Mutating a minibinder against ribonuclease VapC

The target was ribonuclease VapC from Mobiluncus.

Target sequence: MKYLLDANVLIAVSSDTHPDHEKALTWIRKGGDFLICPIAQGALVRYFLQVGHPIETARNYLLQLSSFEGCTTITDDLTYDNANLEGITGHKQVTDVYLAELAKHQEALLATLDQKIALLRPDLVFLVS

Starting binder sequence: MSRRERLALLRKKEKRMERFLAYLLRRSARSPRGRRYASPGIGFLVFLYERYKELIEEAEREQ

Backbone model:
């Protein structure tokens, strides 16, 4: 099964002290084909800077992920006007629903720790638990 | 790709990962904030590093 990794999964697995670190890492260890999009890469870069790493370290981390055969870097090749955004009522839901639609576009599920998006689009989302 | 080429590629990726892990560990040891926030990705990168070792062992066994 292919999984587009939500930023919250990537951050959780990428931080040894994150409350969901062991949950995310345990799930990742089960294997699968993982997809990483530029939105999630941007979130990782911001996270690395926030915790005190220089930009070069953040870029090197992304390169390690993209070089691994189980991880594929994809493009955001779905435009928002072609994504199904029906049912969104709040501005904070837009990115999450777009990511679920991008996952569908890649014949994958959006893997997330966020229960709200999993309930909103259960057809497109895998809740890491 | 031939087995030799695949092994060479996997070993290069393994060494690159090992060097990056060593860098992250040194950085965490030097920074009080690094310790408090934990070094990003050590657990995940160790998992990926172990996967390279497994792939190398598999490729070596195909003799």
């Amino acid at each position: 099964m292919k999984y587009l990794l939500d930023a919250n999964v990537l951050i959780a697995v990428s931080s040894d002290t994150h409350p969901d670190h062991e949950k995310a890492l345990t799930w990742i260890r089960k294997g699968g084909d993982f997809l990483i999009c530029p939105i999630a890469q941007g979130a990782l870069v911001r996270y690395f800077l926030q915790v005190g790493h220089p930009i070069e370290t953040a870029r090197n981390y992304l390169l390690q992920l993209s070089s691994f055969e189980g991880c594929t870097t994809i493009t955001d090749d779905l435009t928002y006007d072609n994504a199904n955004l029906e049912g969104i009522t709040g501005h904070k839901q837009v990115t999450d629903v777009y990511l679920a639609e991008l996952a569908k576009h890649q014949e994958a599920l959006l893997a997330t720790l966020d229960q709200k998006i999993a309930l909103l689009r259960p057809d497109l989302v895998f809740l890491v638990s | 790709m031939s087995r030799r080429e695949r092994l060479a590629l996997l070993r290069k990726k393994e060494k690159r990962m090992e060097r990056f892990l060593a860098y992250l560990l040194r950085r965490s040891a030097r920074s009080p904030r690094g310790r408090r926030y934990a070094s990003p990705g050590i657990g995940f990168l160790v998992f990926l590093y172990e996967r390279y070792k497994e792939l190398i062992e598999e490729a070596e066994r195909e003799q």

Every structure and change in binding described here was predicted, not measured.

The first candidate, Phe20Val, honestly looked like a large step backward in predicted binding. In the binder's first helix, Phe20 had rested against target Thr57, Asn60, Tyr61 and Gln64. With the smaller valine, the binder could not be placed reliably, suggesting that this design depended on the ring's broad surface. The starting design remained the incumbent.

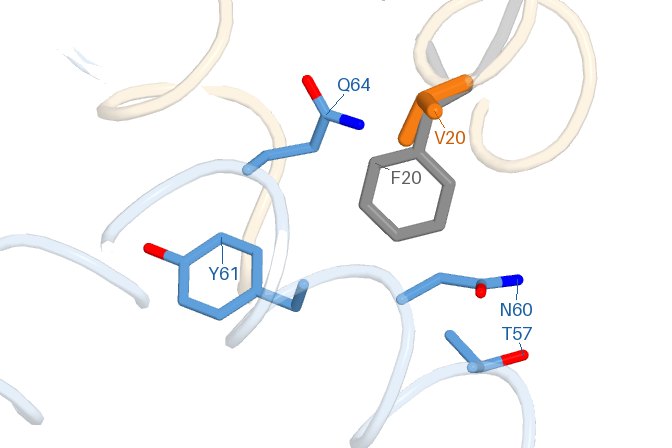
Phe20Val, with the old side chain gray, the new one orange, and target Thr57, Asn60, Tyr61 and Gln64 blue. The close-ups each come from a single predicted structure, whose polar contacts are dashed; the text follows the consensus of the predictions, so the two can differ.

Carrying Pro40Val, the binder formed a far stronger predicted interaction and became the incumbent. In the loop before the third helix, valine kept proline's contacts with target Tyr47, Phe48 and His53 and added a backbone hydrogen bond to target Asp16. Binder Ser39, Gly41 and Ile42 also gained hydrogen bonds to Asp16. Proline lacks a backbone NH, so replacing it probably helped the loop gather donors around that carboxylate.

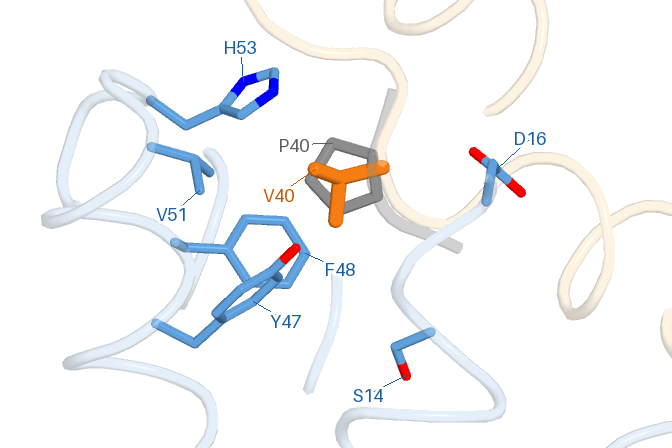
Pro40Val among target Asp16, Tyr47, Phe48 and His53.

As a result of Ser39Tyr, predicted affinity fell, and serine stayed. At the end of the binder's second helix, serine had hydrogen-bonded to target Asp16. Tyrosine only grazed that residue, and binder Val40 lost its bond to it too. The ring probably held its hydroxyl too far out to replace serine's.

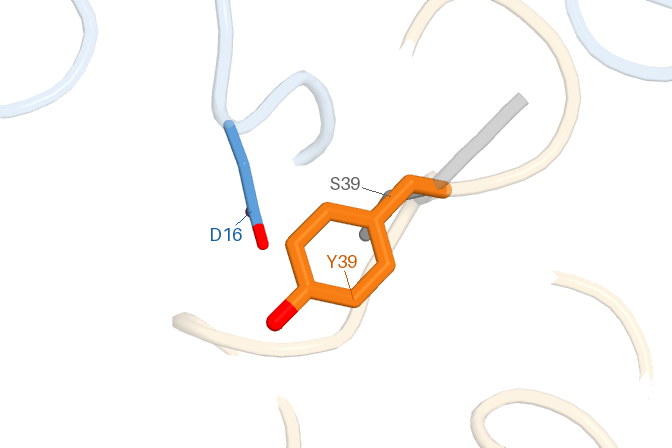
Ser39Tyr beside target Asp16.

Val40Ile left the design a weaker predicted binder and was dropped. Isoleucine kept valine's packing and also reached target Val51, but binder residues 39, 40 and 41 lost hydrogen bonds to target Asp16. The extra bulk may have shifted the loop, costing more in polar contacts than it returned in packing.

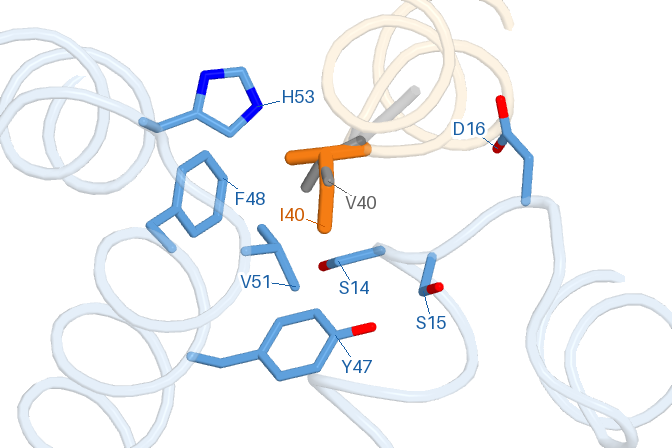
Val40Ile among target Asp16, Tyr47, Phe48, Val51 and His53.

The Arg36Pro mutant looked like a wash in the predictions, so the incumbent stood. Neither residue at this second-helix position made a lasting contact with the target, which may explain why so different a side chain was tolerated.

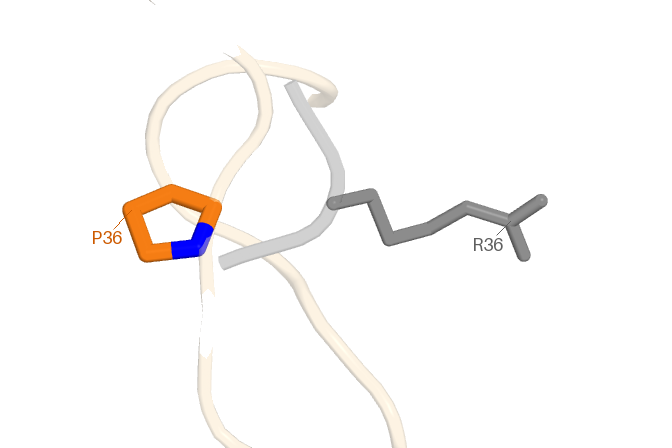
Arg36Pro, with no target residue near enough to draw.

With Phe44Leu, the modelled interaction was stronger than the incumbent's, and the mutation was kept. In the third helix, phenylalanine had touched target Val13 and Leu65, whereas leucine touched only Val13. Binder Phe47 also lost contact with target Leu25. These losses did not explain the improvement.

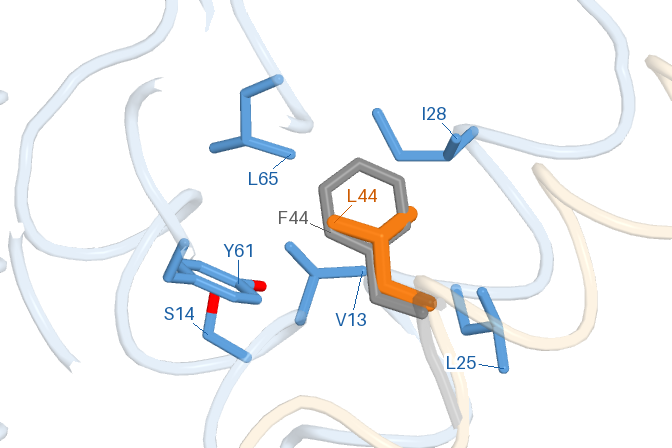
Phe44Leu near target Val13, Leu25, Ile28 and Leu65.

Together, Phe20Val and Phe47Tyr cost predicted affinity, and the incumbent held. Valine retained only target Gln64 from the ring's former partners, while tyrosine in the third helix lay against target Ile28 and Arg29 as phenylalanine had. Lost packing at position 20 was a plausible cause, though the added hydroxyl was never tested alone.

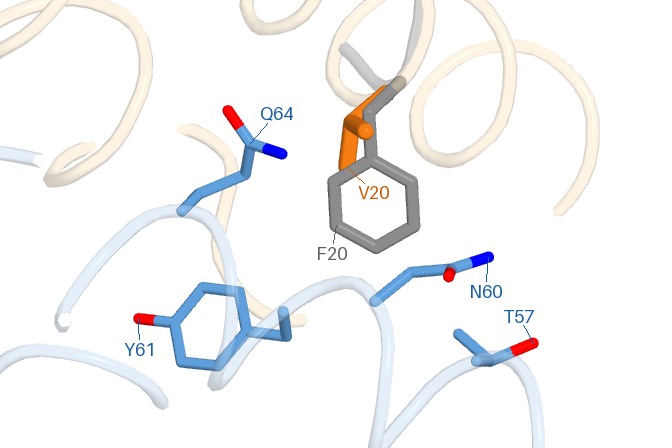
Phe20Val facing target Thr57, Asn60, Tyr61 and Gln64.

Gly41Asn made for a far weaker predicted binder and was discarded. This loop position kept its backbone hydrogen bond to target Ser14 but lost the one to Asp16, and binder Ala38 let go of target Val51 and His53. Glycine fits tight spaces and unusual backbone angles, so a side chain probably distorted the turn.

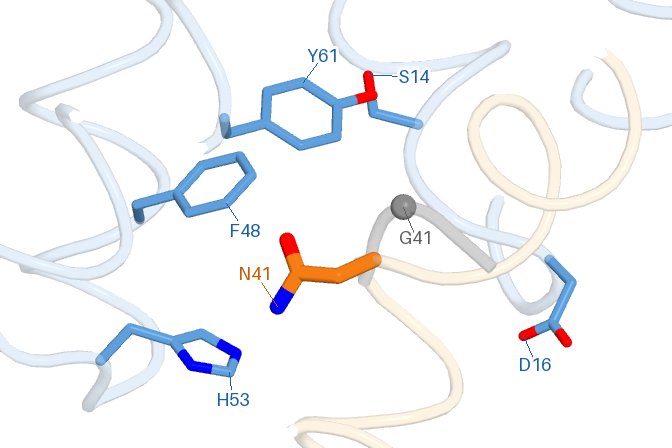
Gly41Asn near target Ser14, Asp16 and His53.

The candidate pairing Phe20Val with Ser39Arg looked like a large predicted setback and was set aside. Valine again reached only target Gln64, and binder Tyr23 lost its hydrogen bond to target Thr57. Arginine formed a salt bridge with target Asp16 in place of serine's hydrogen bonds and packing. Pairing opposite charges apparently could not offset the combined losses.

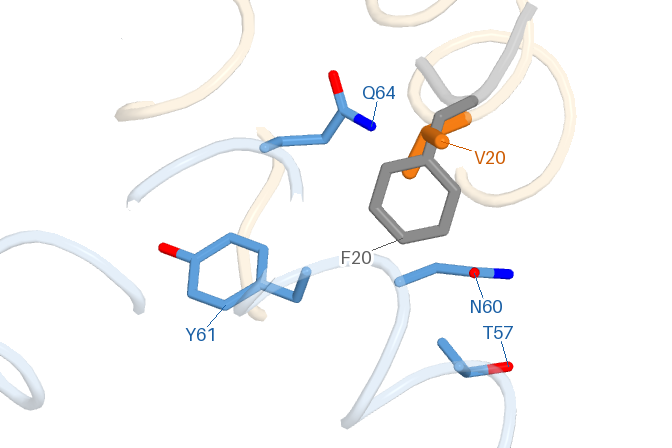
Phe20Val alongside target Thr57, Asn60, Tyr61 and Gln64.

Carrying Tyr52Phe and Leu55Phe, the binder was predicted to hold the target more weakly than the incumbent, and neither mutation was kept. In the third helix, position 52 slipped from packing against target Phe68 to brushing it. Position 55, previously just skimming target Glu69, now met Phe68. One aromatic contact thus replaced another, perhaps with poorer geometry.

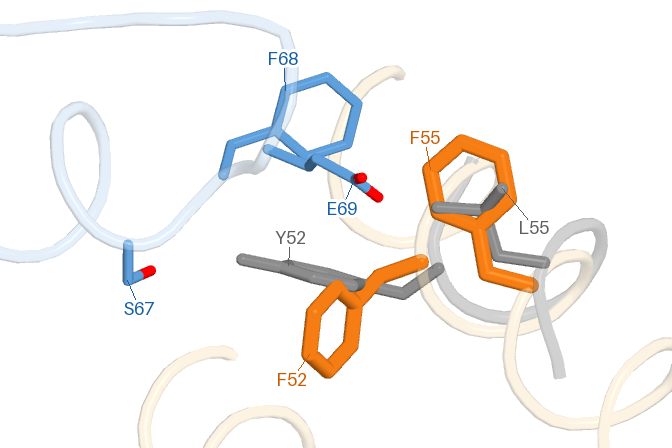
Tyr52Phe and Leu55Phe by target Ser67, Phe68 and Glu69.

As a result of Met17Tyr, Leu24Val and Ile42Asn, computed affinity dropped sharply, leaving the incumbent in place. In the first helix, Met17 had leaned on target Gln64, and Leu24 had grazed target His53 and Thr57. Ile42, opening the third helix, had touched target Asp16 and bonded to it through the backbone. No dependable complex emerged, and no single mutation could be blamed.

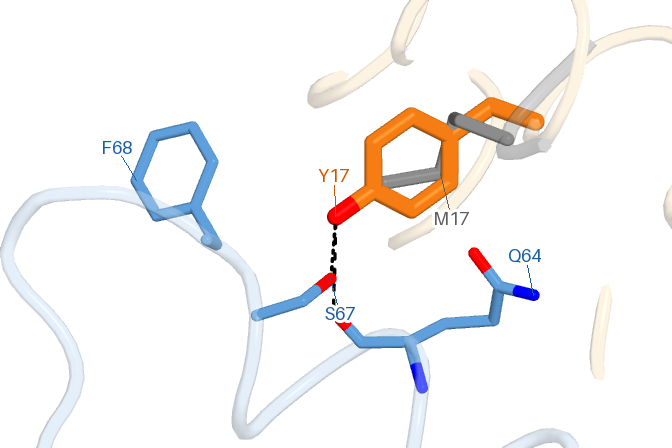
Met17Tyr near target Gln64, Ser67 and Phe68.

Lys13Tyr left a weaker binder in the predictions, so lysine stayed in the first helix. Tyrosine still touched target Ser67 but lacked lysine's hydrogen bond to its backbone, perhaps because a rigid ring could not aim a donor as a flexible chain could. Farther away, binder Ala38 and Ser39 also lost hydrogen bonds.

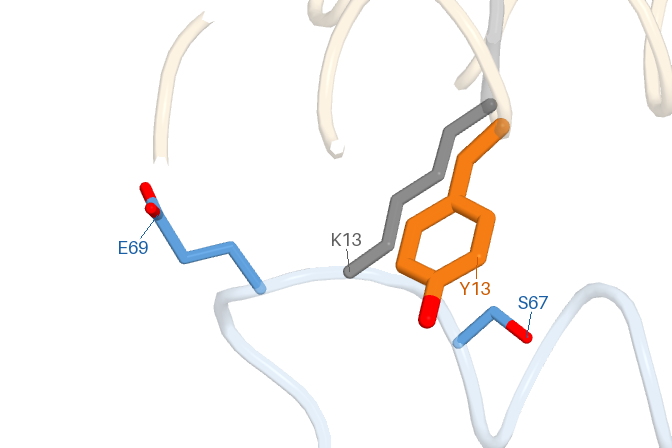
Lys13Tyr beside target Ser67 and Glu69.

The mutant with Leu10Ile, Tyr37Trp and Leu44Lys looked like a long step backward in modelled binding and was rejected. Binder Leu10 had scarcely met target Glu69, Tyr37 had covered target Gly52, His53 and Pro54, and Leu44 had sat against target Val13. Burying lysine's charge in a nonpolar patch was a likely penalty, but the mutations were not separated and the binder's placement was uncertain.

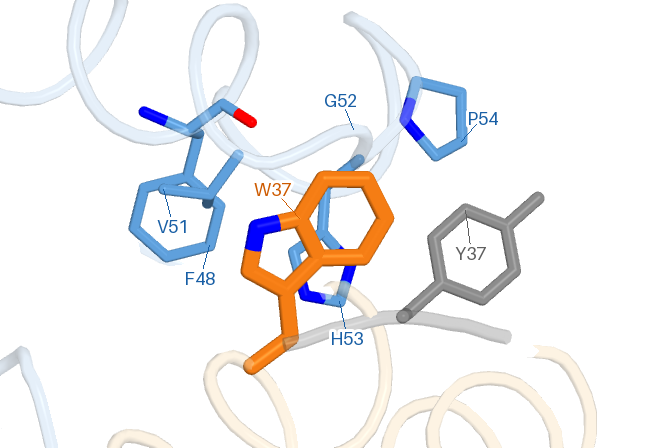
Tyr37Trp, overlaid on the earlier design's pose, near target Gly52, His53 and Pro54.

With Arg16Ser, Met17Asn and Leu48Phe, the binder formed a stronger predicted interaction and became the incumbent. In the first helix, serine hydrogen-bonded to target Gln64, which arginine had hardly reached, while asparagine gave up most of methionine's contact there. In the third helix, phenylalanine kept leucine's contact with target Phe68 and added Leu65. Binder Glu50 also gained a salt bridge to target Arg29. Fuller nonpolar packing and the new polar contacts may both have helped.

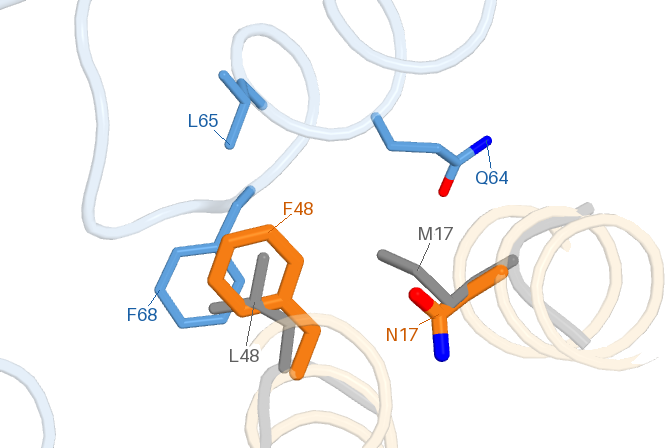
Leu48Phe and Met17Asn with target Gln64, Leu65 and Phe68.

Through Arg27Gln and Phe48Lys, much predicted affinity was lost, and both were discarded. Arg27, in the first helix, had engaged target His53 and Pro54, whereas glutamine found no stable partner. Lysine still touched target Phe68 and hydrogen-bonded to Gln64 and Ser67, but lost Leu65. Those new bonds may not have repaid the cost of stripping water from a charged group.

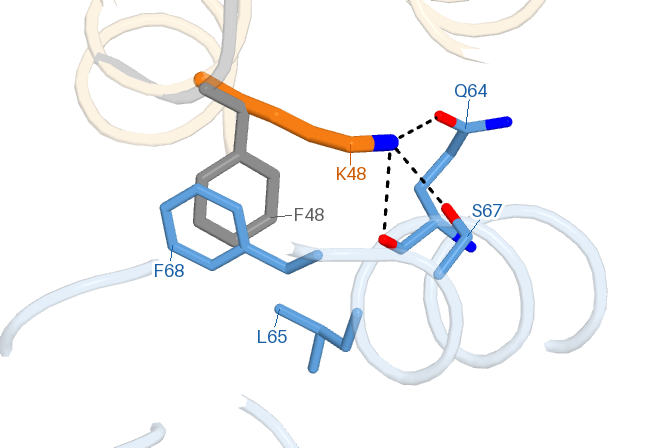
Binder Phe48Lys among target Gln64, Leu65, Ser67 and Phe68.

Phe20Val with Tyr37Glu left the design a stronger predicted binder, and both were carried forward. Valine touched target Asn60 and Gln64, giving up Thr57 and Tyr61. In the second helix, glutamate kept tyrosine's contact with target Gly52 and added a backbone hydrogen bond to His53, while binder Val40 gained target Ser15 and Tyr47. Since valine had appeared in losing candidates before, either Tyr37Glu or the mutations inherited at 16, 17 and 48 probably changed what position 20 needed.

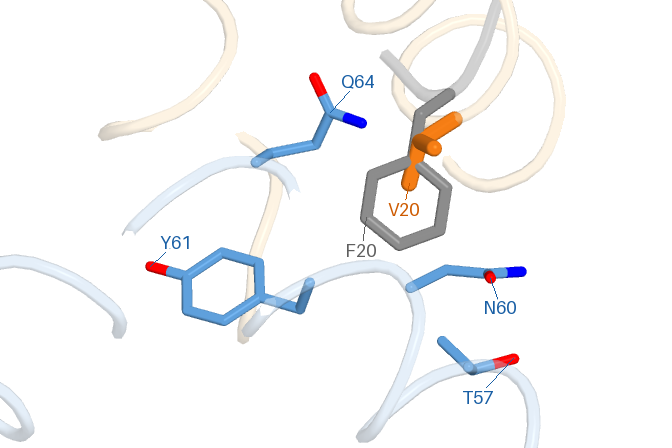
Phe20Val with target Thr57, Asn60, Tyr61 and Gln64.

Ser39Arg on its own looked like a step backward in predicted binding, and serine remained. Arginine preserved the backbone hydrogen bond to target Asp16 and even added contact with Thr17, so the contacts did not account for the decline.

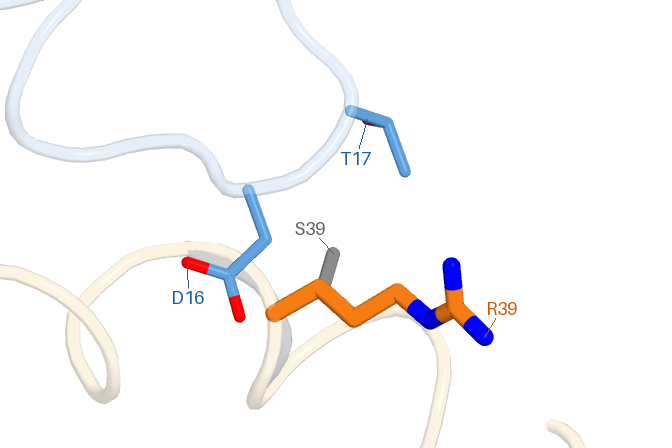
Ser39Arg beside target Asp16 and Thr17.

The best design overall carried Arg16Ser, Met17Asn, Phe20Val, Tyr37Glu, Pro40Val, Phe44Leu and Leu48Phe. It was predicted to bind far better than the starting design, with a confidently modelled interface.

Final binder sequence: MSRRERLALLRKKEKSNERVLAYLLRRSARSPRGRREASVGIGLLVFFYERYKELIEEAEREQ

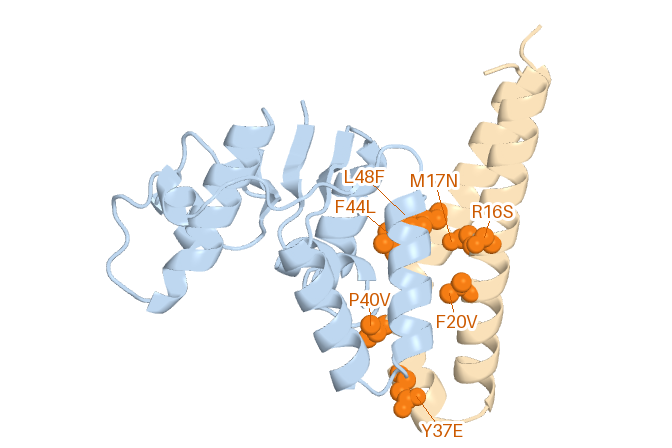
The final complex, with the target pale blue, the binder pale orange and the mutated side chains as orange spheres.

Above all, the predictions favored a compact binder loop offering backbone hydrogen bonds to target Ser14, Asp16 and His53. That meant a small serine at 39, valine rather than proline or isoleucine at 40, and glycine at 41. In the third helix they favored nonpolar side chains, with leucine at 44 against target Val13 and, as part of a group of mutations, phenylalanine at 48 against target Leu65 and Phe68.

In the first helix, the favored design had Lys13 bonding to target Ser67 and small polar residues at 16 and 17 facing target Gln64. Valine at 20 succeeded only in company with other mutations, so the ring there was not freely dispensable. The predictions argued against extra bulk at binder positions 39 to 41 and, less certainly, against lysine at 44 or 48.